The site on this RelE/StbE-family mRNA interferase, the toxin of a type II toxin-antitoxin system, poses a mixed chemical problem. An antibody Fv has to meet exposed strand and loop backbone, which needs hydrogen-bond partners, alongside helices that mingle hydrophobic and charged side chains. No experiment stands behind the structures or binding outcomes here; all are predictions.

Target: MPTRTRTAVYPCATSGKSSALNISFTADALADLENIHGFISEHDRQSAQNTIARILQSIAMLEQFPLIGRPGRVRSTRELTIPGLPYFAVYRIASETEVDVIGVLHTRMIYPRQDH

Starting Fv: VH: DVQLQESGPSLVKPSQTLSLTCSVTGDSVANRSLSWIRKFPGNRLEYMGYVNTDGNPTYNPSLKSRISITRDTSKNQYYLDLNSVTTEDTATYYCANRSLAYWGQGTLVTVSA VL: DIVLTQSPATLSVTPGNSVSLSCRASQSVLGFLHWYQQKSHESPRLLIKAASMLLSGIPSRFSGSGSGTDFTLSINSVETEDFGMYFCQQSYTEPFTFGGGTKLEIK

In silico complex, binder last:
């Protein structure tokens, strides 16, 4: 995946704890979030804000509990269902200290993606 | 818990290299990323760059020709070198984790002839 | 680089009153906008991450909202310990950038 780069980071919720993992978002994951936000905000900007906030809050749990997602449909990935929303996050545990969020998908979308 | 502390000279002459150390206690740096940030007079903050867990740095393009961020995992230390400084590099320098959630105390470096 | 514009530059308030601080991004940062407090002679302290998530140990009188380009930090019933500088910071695109700050001072 040499053409994919991490473009965003997510601050650790716990101050100074060595067991907490950094969360990074790939370009694909950010594009997924942009699409979700744009799609909802055409009708309700507040709902788009709330949806993004709830997705990010659920993903924040991976800082301390990286194994709470299910083993994913794609090898070496895990999937975290976003409570109360029809979305799930696809992530991988990249190292002892890093989690990469590689997608945020609607539960009715076709996954895995065809160009992967 | 992790503590970060910056150290180095408080006065540097123009054209010299500014060299700072970030010492980490309460954790090992071998698997950690670390960032450097500076605050200029007038309250402007600038993200300078970071070094990732495998020792590879990423720099703010505005500094890329002058900056070096390195580490020594055996000493639990990270280093900032900024070459060819001018008076415009006078600032308080901070180290912080990659995501900027926790910061060292900061050290003021004055660049003066 | 993404420019973060904070307003107002200075906000004078009597303790007990509520305030809101604005941060506007030159392009969307989605929800990757964070708020810091910095008091005199101290390091920045993270208050709110991802627009609205209050960090543990931060008083509940602080709250944040917004997404995309427009963000607000609110302090309900300001206390004397709240005076100082407030900065927003985006982590959507490198290089990460900070706003110019809002100084909250006693009226």
């Amino acid at each position: 995946m040499p053409t994919r780069t991490r473009t965003a980071v997510y601050p650790c919720a716990t101050s100074g704890k060595s067991s907490a993992l950094n969360i990074s978002f790939t370009a694909d994951a950010l594009a997924d979030l942009e699409n979700i936000h744009g799609f909802i905000s055409e009708h309700d900007r507040q709902s788009a804000q709330n949806t993004i906030a709830r997705i990010l809050q659920s993903i924040a749990m991976l800082e301390q509990f990286p194994l709470i997602g299910r083993p994913g449909r794609v090898r070496s990935t895990r999937e975290l269902t976003i409570p109360g929303l029809p979305y799930f996050a696809v992530y991988r545990i990249a190292s002892e200290t890093e989690v990469d969020v590689i997608g945020v998908l609607h539960t009715r979308m076709i996954y895995p993606r065809q160009d992967h | 818990d992790v503590q970060l502390q910056e150290s180095g000279p408080s006065l540097v002459k123009p054209s010299q290299t500014l060299s700072l150390t970030c010492s980490v206690t309460g954790d090992s740096v071998a698997n950690r990323s670390l960032s450097w940030i500076r605050k200029f007079p007038g309250n402007r903050l600038e993200y300078m760059g970071y070094v990732n867990t495998d020792g590879n740095p990423t720099y703010n393009p505005s500094l890329k020709s002058r900056i070096s961020i390195t580490r020594d995992t055996s000493k639990n230390q990270y280093y900032l070198d900024l070459n060819s400084v001018t008076t415009e590099d006078t600032a308080t320098y901070y180290c912080a984790n990659r995501s900027l959630a926790y910061w060292g105390q900061g050290t003021l470096v004055t660049v003066s002839a | 680089d993404i420019v973060l514009t904070q307003s107002p530059a200075t906000l004078s308030v009597t303790p007990g009153n509520s305030v809101s601080l604005s941060c506007r991004a030159s392009q969307s940062v989605l929800g990757f906008l964070h708020w810091y407090q910095q008091k005199s002679h101290e390091s920045p302290r993270l208050l709110i991450k991802a627009a609205s998530m209050l960090l543990s140990g931060i008083p509940s009188r602080f709250s944040g909202s917004g997404s995309g380009t427009d963000f607000t930090l609110s302090i309900n019933s300001v206390e004397t310990e709240d005076f100082g500088m407030y900065f927003c910071q985006q982590s959507y695109t490198e290089p990460f950038t900070f706003g110019g700050g809002t100084k909250l001072e006693i009226k």

Numbering runs sequentially along each chain, without an antibody scheme. Binder residues are labelled heavy-chain or light-chain. Each design is built on and compared with the incumbent, the best design so far.

## Design 1

For heavy-chain D27E + light-chain H34F, the predicted binding outlook is negative. Light-chain F34 rests against target P11 as histidine did, but heavy-chain E27 gives up a faint contact with target S18, and heavy-chain R98 leaves target V9. These small changes do not clearly explain the loss. The starting Fv stays.

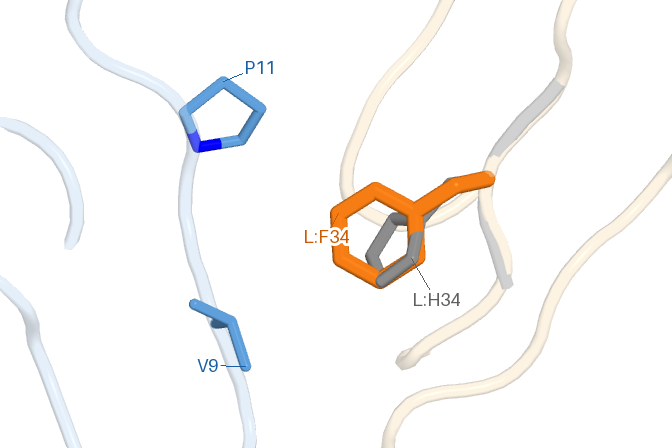
Light-chain H34F beside target V9 and P11, with the old side chain gray, the new one orange and target residues blue. These views use one predicted model apiece and draw its polar contacts as dashes; the text follows the consensus of the predictions, so the two can differ.

## Design 2

The light-chain G31P + S91R variant's predicted affinity drops sharply. No reliable pose emerges. In the incumbent, light-chain G31 grazes target I52 and L56, while light-chain S91 hydrogen-bonds to the backbone of target V9. Proline's rigidity or arginine's bulk could upset that fit.

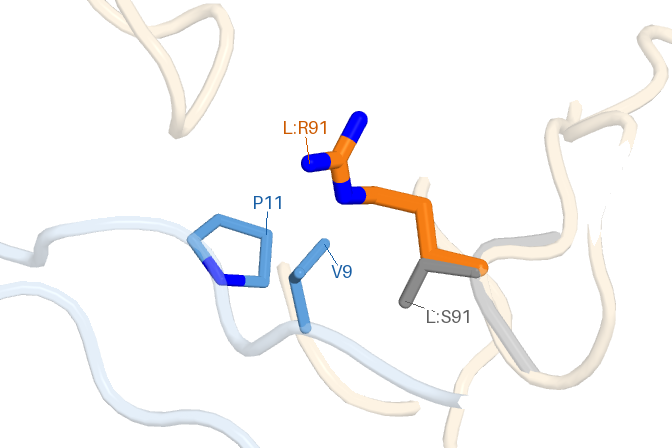
Light-chain S91R, laid onto the earlier pose, near target V9 and P11.

## Design 3

With heavy-chain R32S + light-chain K49Y, the Fv is predicted to become a weaker binder. Light-chain K49 normally lies along target Y10, P11 and A13, hydrogen-bonds to the P11 backbone and forms a salt bridge with target E63. The variant docks differently, with the tyrosine at target L30 and E34. Heavy-chain S32 also loses arginine's hold on target S18 and T97.

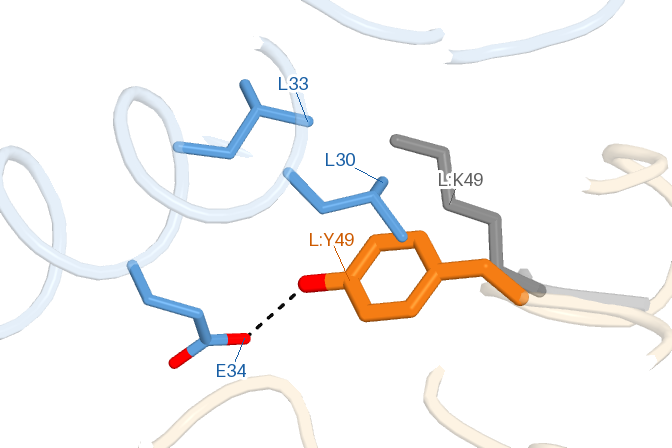
Light-chain K49Y near target L30, L33 and E34, with the old binder laid onto the new pose.

## Design 4

Heavy-chain N31R + A101G reads as a predicted gain for binding. Heavy-chain R31 keeps the backbone hydrogen bond to target T97, packs against it and adds a salt bridge to target E96. Heavy-chain G101, like alanine, makes only glancing contact, while heavy-chain T53 now meets target E98. A long cation plausibly suits this acidic patch, though neither replacement is tested alone. Both carry forward.

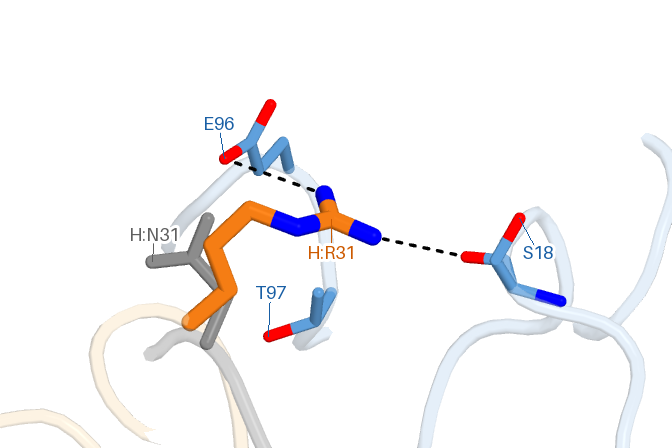
Heavy-chain N31R with target S18, E96 and T97.

## Design 5

Once heavy-chain R31L + light-chain F32P is introduced, the modelled interaction weakens greatly. The Fv cannot be placed with confidence. Leucine cannot form the salt bridge to target E96, and proline probably cannot fill the hydrophobic space that phenylalanine occupies among target A8, F25, L30, L33 and L56.

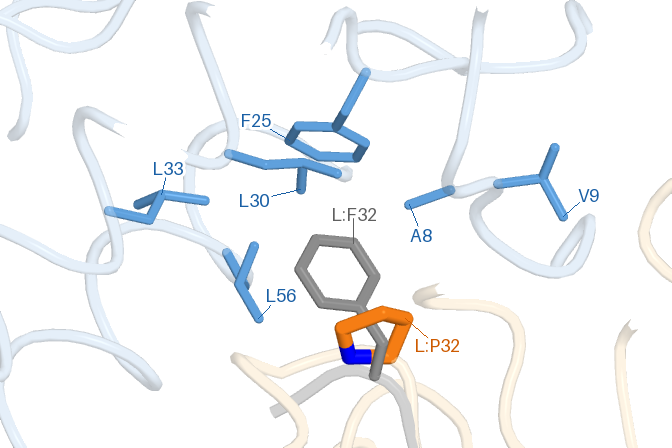
Light-chain F32P, laid onto the earlier pose, among target A8, F25, L30, L33 and L56.

## Design 6

Heavy-chain Y102H + light-chain K49V is expected to make the Fv bind far worse. There is no dependable pose to inspect. Valine lacks the reach and charge for lysine's bonds to target P11 and E63, and histidine may cover target S15 and G16 less well than tyrosine.

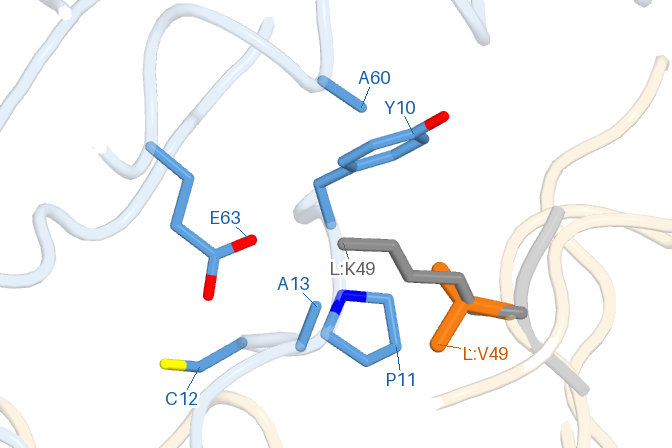
Light-chain K49V, laid onto the earlier pose, near target Y10, P11, A13 and E63.

## Design 7

For heavy-chain Y102H + light-chain K49Y, the predicted outlook is strongly negative. Again the pose is unresolved. Tyrosine offers more bulk than valine but still no charge for target E63. Since this design and the previous one share heavy-chain Y102H, the missing lysine cannot take sole blame.

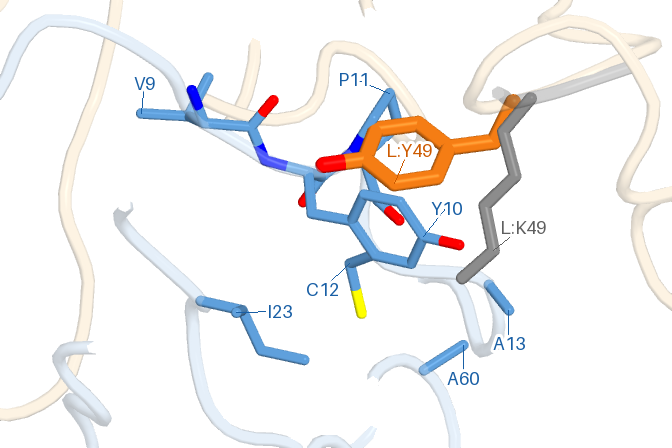
Light-chain K49Y, laid onto the earlier pose, near target Y10, P11, A13 and A60.

## Design 8

The heavy-chain S99E + light-chain S52T variant's predicted affinity increases. Heavy-chain E99 trades serine's hydrogen bonds to the target Y10 and C12 backbone for broader packing on target V9, Y10, P11 and N22. Light-chain T52 hydrogen-bonds to target Q57, where serine only brushed target A53, and light-chain M53 gains target L56. These additions apparently outweigh lost packing on target E98 and S15. Both replacements join the incumbent.

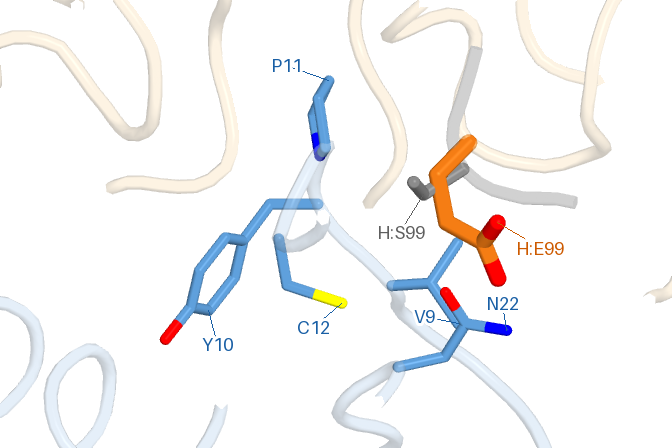
Heavy-chain S99E with target V9, Y10, P11, C12 and N22.

## Design 9

With heavy-chain G26K + light-chain S91D, the modelled Fv becomes a weaker binder. Light-chain D91 loses serine's hydrogen bonds to target V9 and only skims target Y10 and P11, perhaps because a carboxylate is costly in that largely nonpolar spot. Heavy-chain K26 stays marginal at target S18, and heavy-chain V2 loses its backbone bond to target G16. A new salt bridge from heavy-chain R98 to target E98 does not appear to compensate.

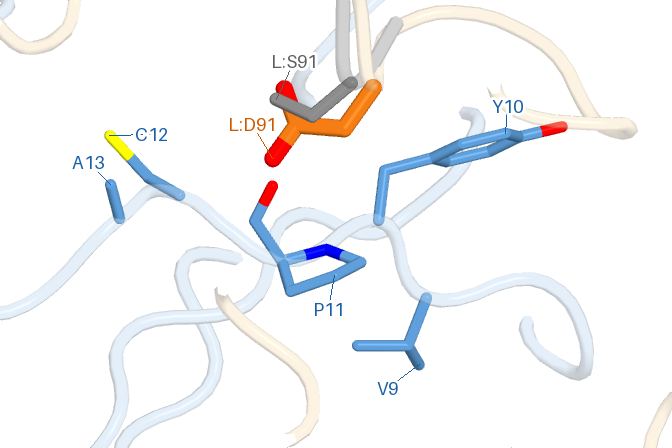
Light-chain S91D beside target V9 through A13.

## Design 10

Heavy-chain R32N + light-chain Y92V amounts to a predicted loss for binding. Heavy-chain N32 lacks arginine's bonds to the target S18 and A20 backbone, and neighbouring heavy-chain R31 loses hydrogen bonds too. Light-chain V92 still contacts target L30 but has no hydroxyl for target E34. Either replacement could be responsible.

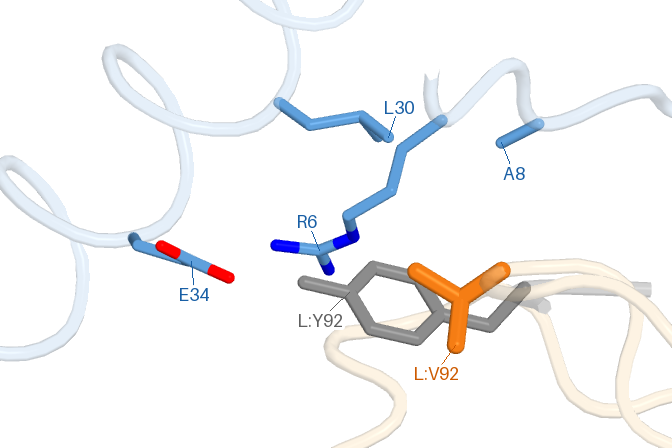
Light-chain Y92V with target R6, A8, L30 and E34.

## Design 11

Once light-chain S91R + Y92N is introduced, the computed interaction weakens greatly. Light-chain R91 retains the hydrogen bonds to target V9, so its own contacts do not explain the drop. Light-chain N92 loses the bond to target E34 and most contact with target L30. Heavy-chain R31 also releases target E96 and T97, suggesting a disturbance that spreads across the interface.

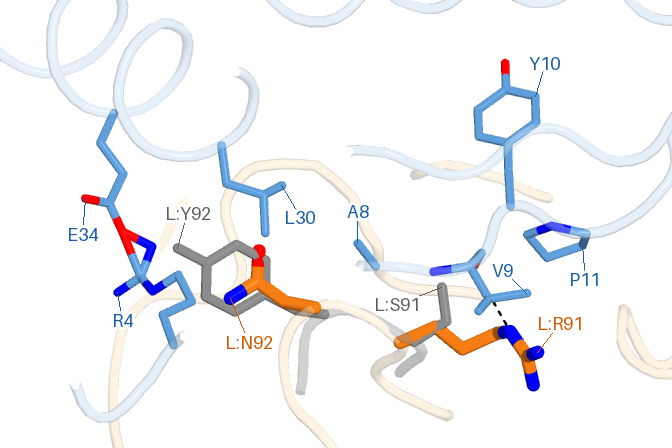
Light-chain S91R + Y92N with target A8, V9, P11, L30 and E34.

## Design 12

Light-chain L30I + Y92K is expected to make the Fv bind better. Light-chain I30 keeps target L33 and E34 and exchanges target H37 for the more hydrophobic I52. Light-chain K92 gives up the bond to target E34 and only grazes target T7, A8 and L30. New backbone hydrogen bonds link heavy-chain G101 to target S15 and light-chain G66 to target Q49, so the gain may reflect better overall seating. Both replacements carry forward.

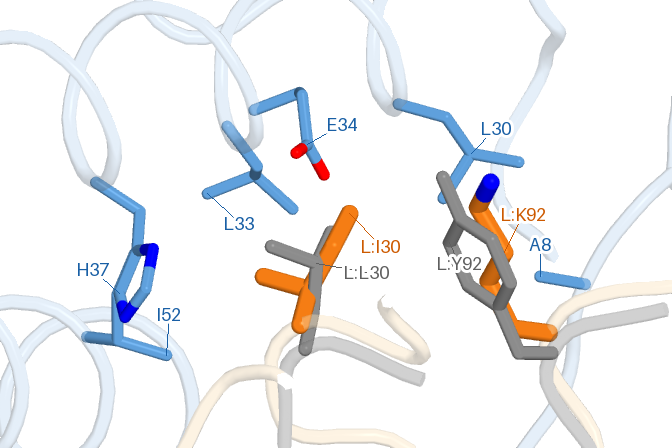
Light-chain L30I + Y92K with target A8, L30, L33, E34, H37 and I52.

## Design 13

For heavy-chain R31D + light-chain M53Y, the predicted outlook is negative. Heavy-chain D31 puts a like charge beside target E96 in place of a salt bridge. Flexible methionine spans target Y10, L56, Q57 and A60, whereas light-chain Y53 keeps only Q57. Both changes plausibly cost something, despite new bonds from heavy-chain R98 to target S24 and E98.

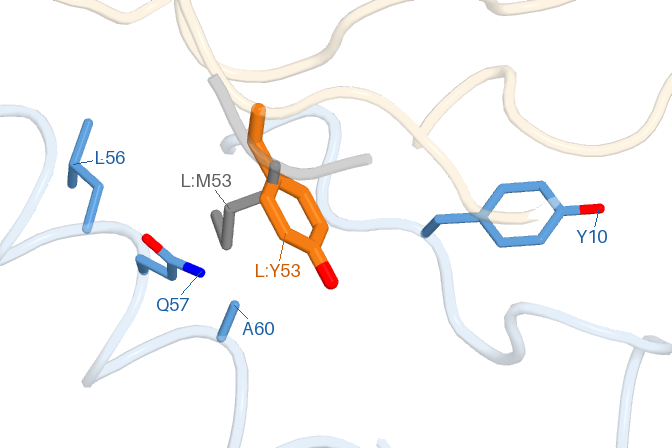
Light-chain M53Y with target Y10, L56, Q57 and A60.

## Design 14

The heavy-chain R98H + light-chain G31T variant's predicted affinity falls steeply. Both positions go from glancing contact to packing, histidine on target V9 and threonine on target I52. However, light-chain F32 loses target Y10 and L56, and light-chain A50 also loses L56. Threonine may crowd its neighbours, but the contacts hardly account for so large a fall.

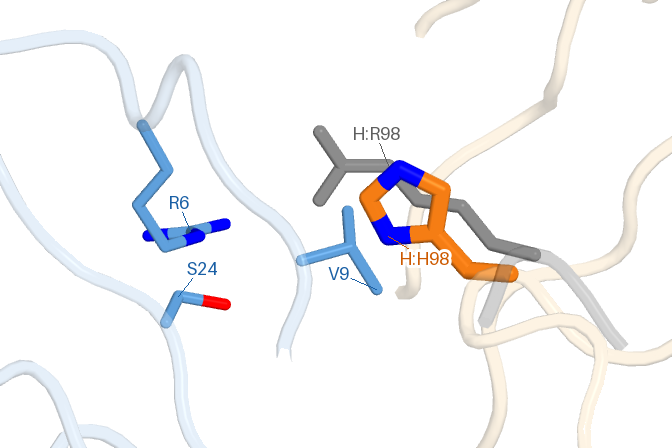
Heavy-chain R98H with target R6, V9 and S24.

## Design 15

With heavy-chain E99T + light-chain K49A, the Fv is predicted to become a much weaker binder. The pose shifts, moving both positions from the target segment around Y10 and P11 to the helix bearing target L30. The salt bridge to target E63 disappears, as does the one between heavy-chain R31 and target E96. The longer side chains may help hold the original register.

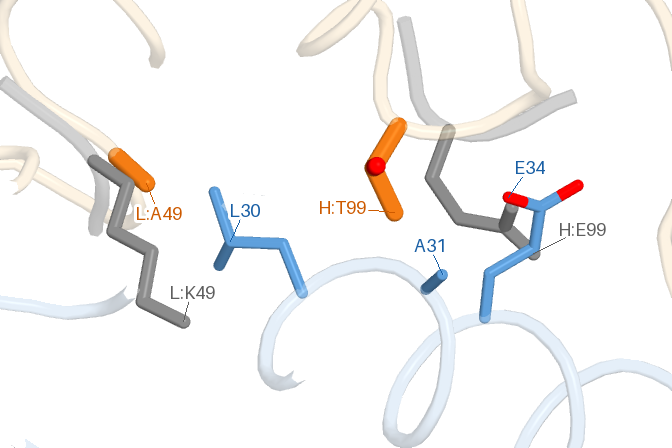
Heavy-chain E99T + light-chain K49A near target L30, A31 and E34, with the old binder laid onto the new pose.

## Design 16

Heavy-chain G101D + light-chain S28L looks roughly neutral for predicted binding. Heavy-chain D101 keeps the backbone bond to target S15 and adds packing on target P11, C12 and S15. Light-chain L28 reaches target E34, where serine had no stable partner. Lost packing elsewhere, including light-chain F32 on target L56, may cancel these gains. The incumbent stays.

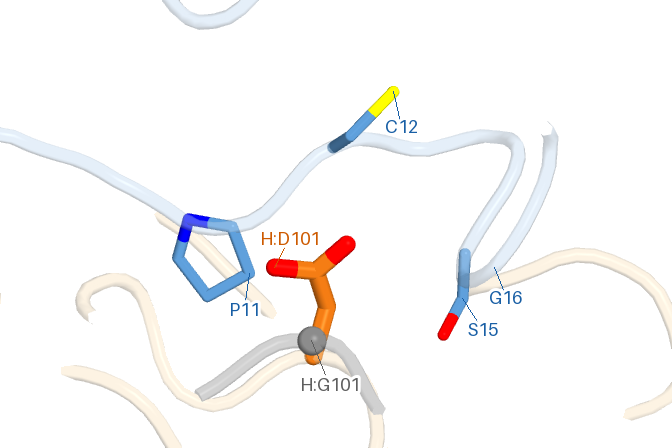
Heavy-chain G101D with target P11, C12, S15 and G16.

## Design 17

Once light-chain I30G + S91D is introduced, the modelled interaction weakens severely. No trustworthy pose remains. Glycine removes the side chain lying against target L33, E34 and I52, and aspartate may again disrupt pairing with target V9.

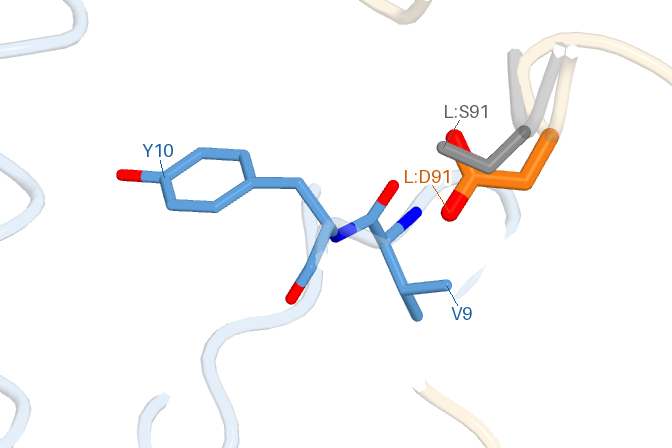
Light-chain S91D, laid onto the earlier pose, beside target V9 and Y10.

## Design 18

Heavy-chain R31N + light-chain K92Y is expected to make the Fv bind worse. Both restore starting residues. Light-chain Y92 contacts more than lysine does, bonding to target R6 and E34 and resting on target L30. Heavy-chain N31, however, keeps only the backbone bond to target T97, and light-chain F32 leaves target L56. Losing the salt bridge to target E96 is a plausible cause.

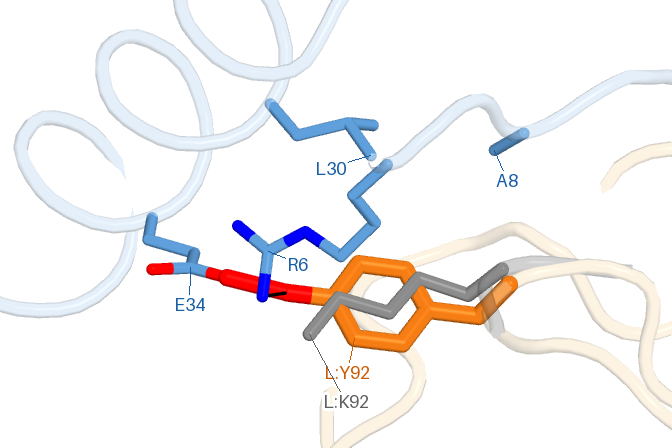
Light-chain K92Y with target R6, A8, L30 and E34.

## What the target favors

Design 12 is the best overall, with a confidently modelled interface and predicted binding far better than the start. It carries heavy-chain N31R + S99E + A101G and light-chain L30I + S52T + Y92K.

Final Fv: VH: DVQLQESGPSLVKPSQTLSLTCSVTGDSVARRSLSWIRKFPGNRLEYMGYVNTDGNPTYNPSLKSRISITRDTSKNQYYLDLNSVTTEDTATYYCANRELGYWGQGTLVTVSA VL: DIVLTQSPATLSVTPGNSVSLSCRASQSVIGFLHWYQQKSHESPRLLIKAATMLLSGIPSRFSGSGSGTDFTLSINSVETEDFGMYFCQQSKTEPFTFGGGTKLEIK

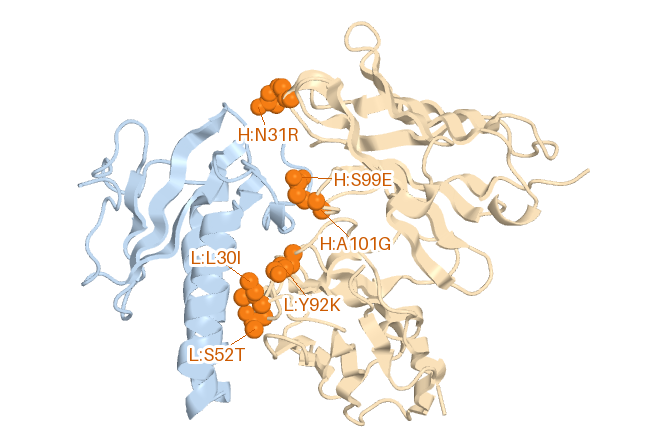
The final complex, with the target pale blue, the binder pale orange and side chains that differ from the start as orange spheres.

Because replacements come in pairs, preferences at single positions are inferences. Along the target's V9 to A13 segment, the predictions favor a small, neutral light-chain S91 paired with the backbone, a long heavy-chain E99 lying alongside, and light-chain K49 bridging target P11 and E63. They also favor arginines at heavy-chain 31 and 32, which bond to the target backbone around S18, with the first reaching target E96.

Against the helices, the predictions favor an aromatic light-chain F32, an aliphatic light-chain I30 and a flexible light-chain M53, with light-chain T52 bonding to target Q57. Light-chain 92 can do without its bond to target E34, and heavy-chain 101 appears to accept glycine or aspartate.

The predictions argue against replacing light-chain K49 or G31, putting charge or bulk at light-chain 91, introducing proline at light-chain 31 or 32, and facing target E96 with an acid. New contacts are a poor guide when they come at the expense of these anchors.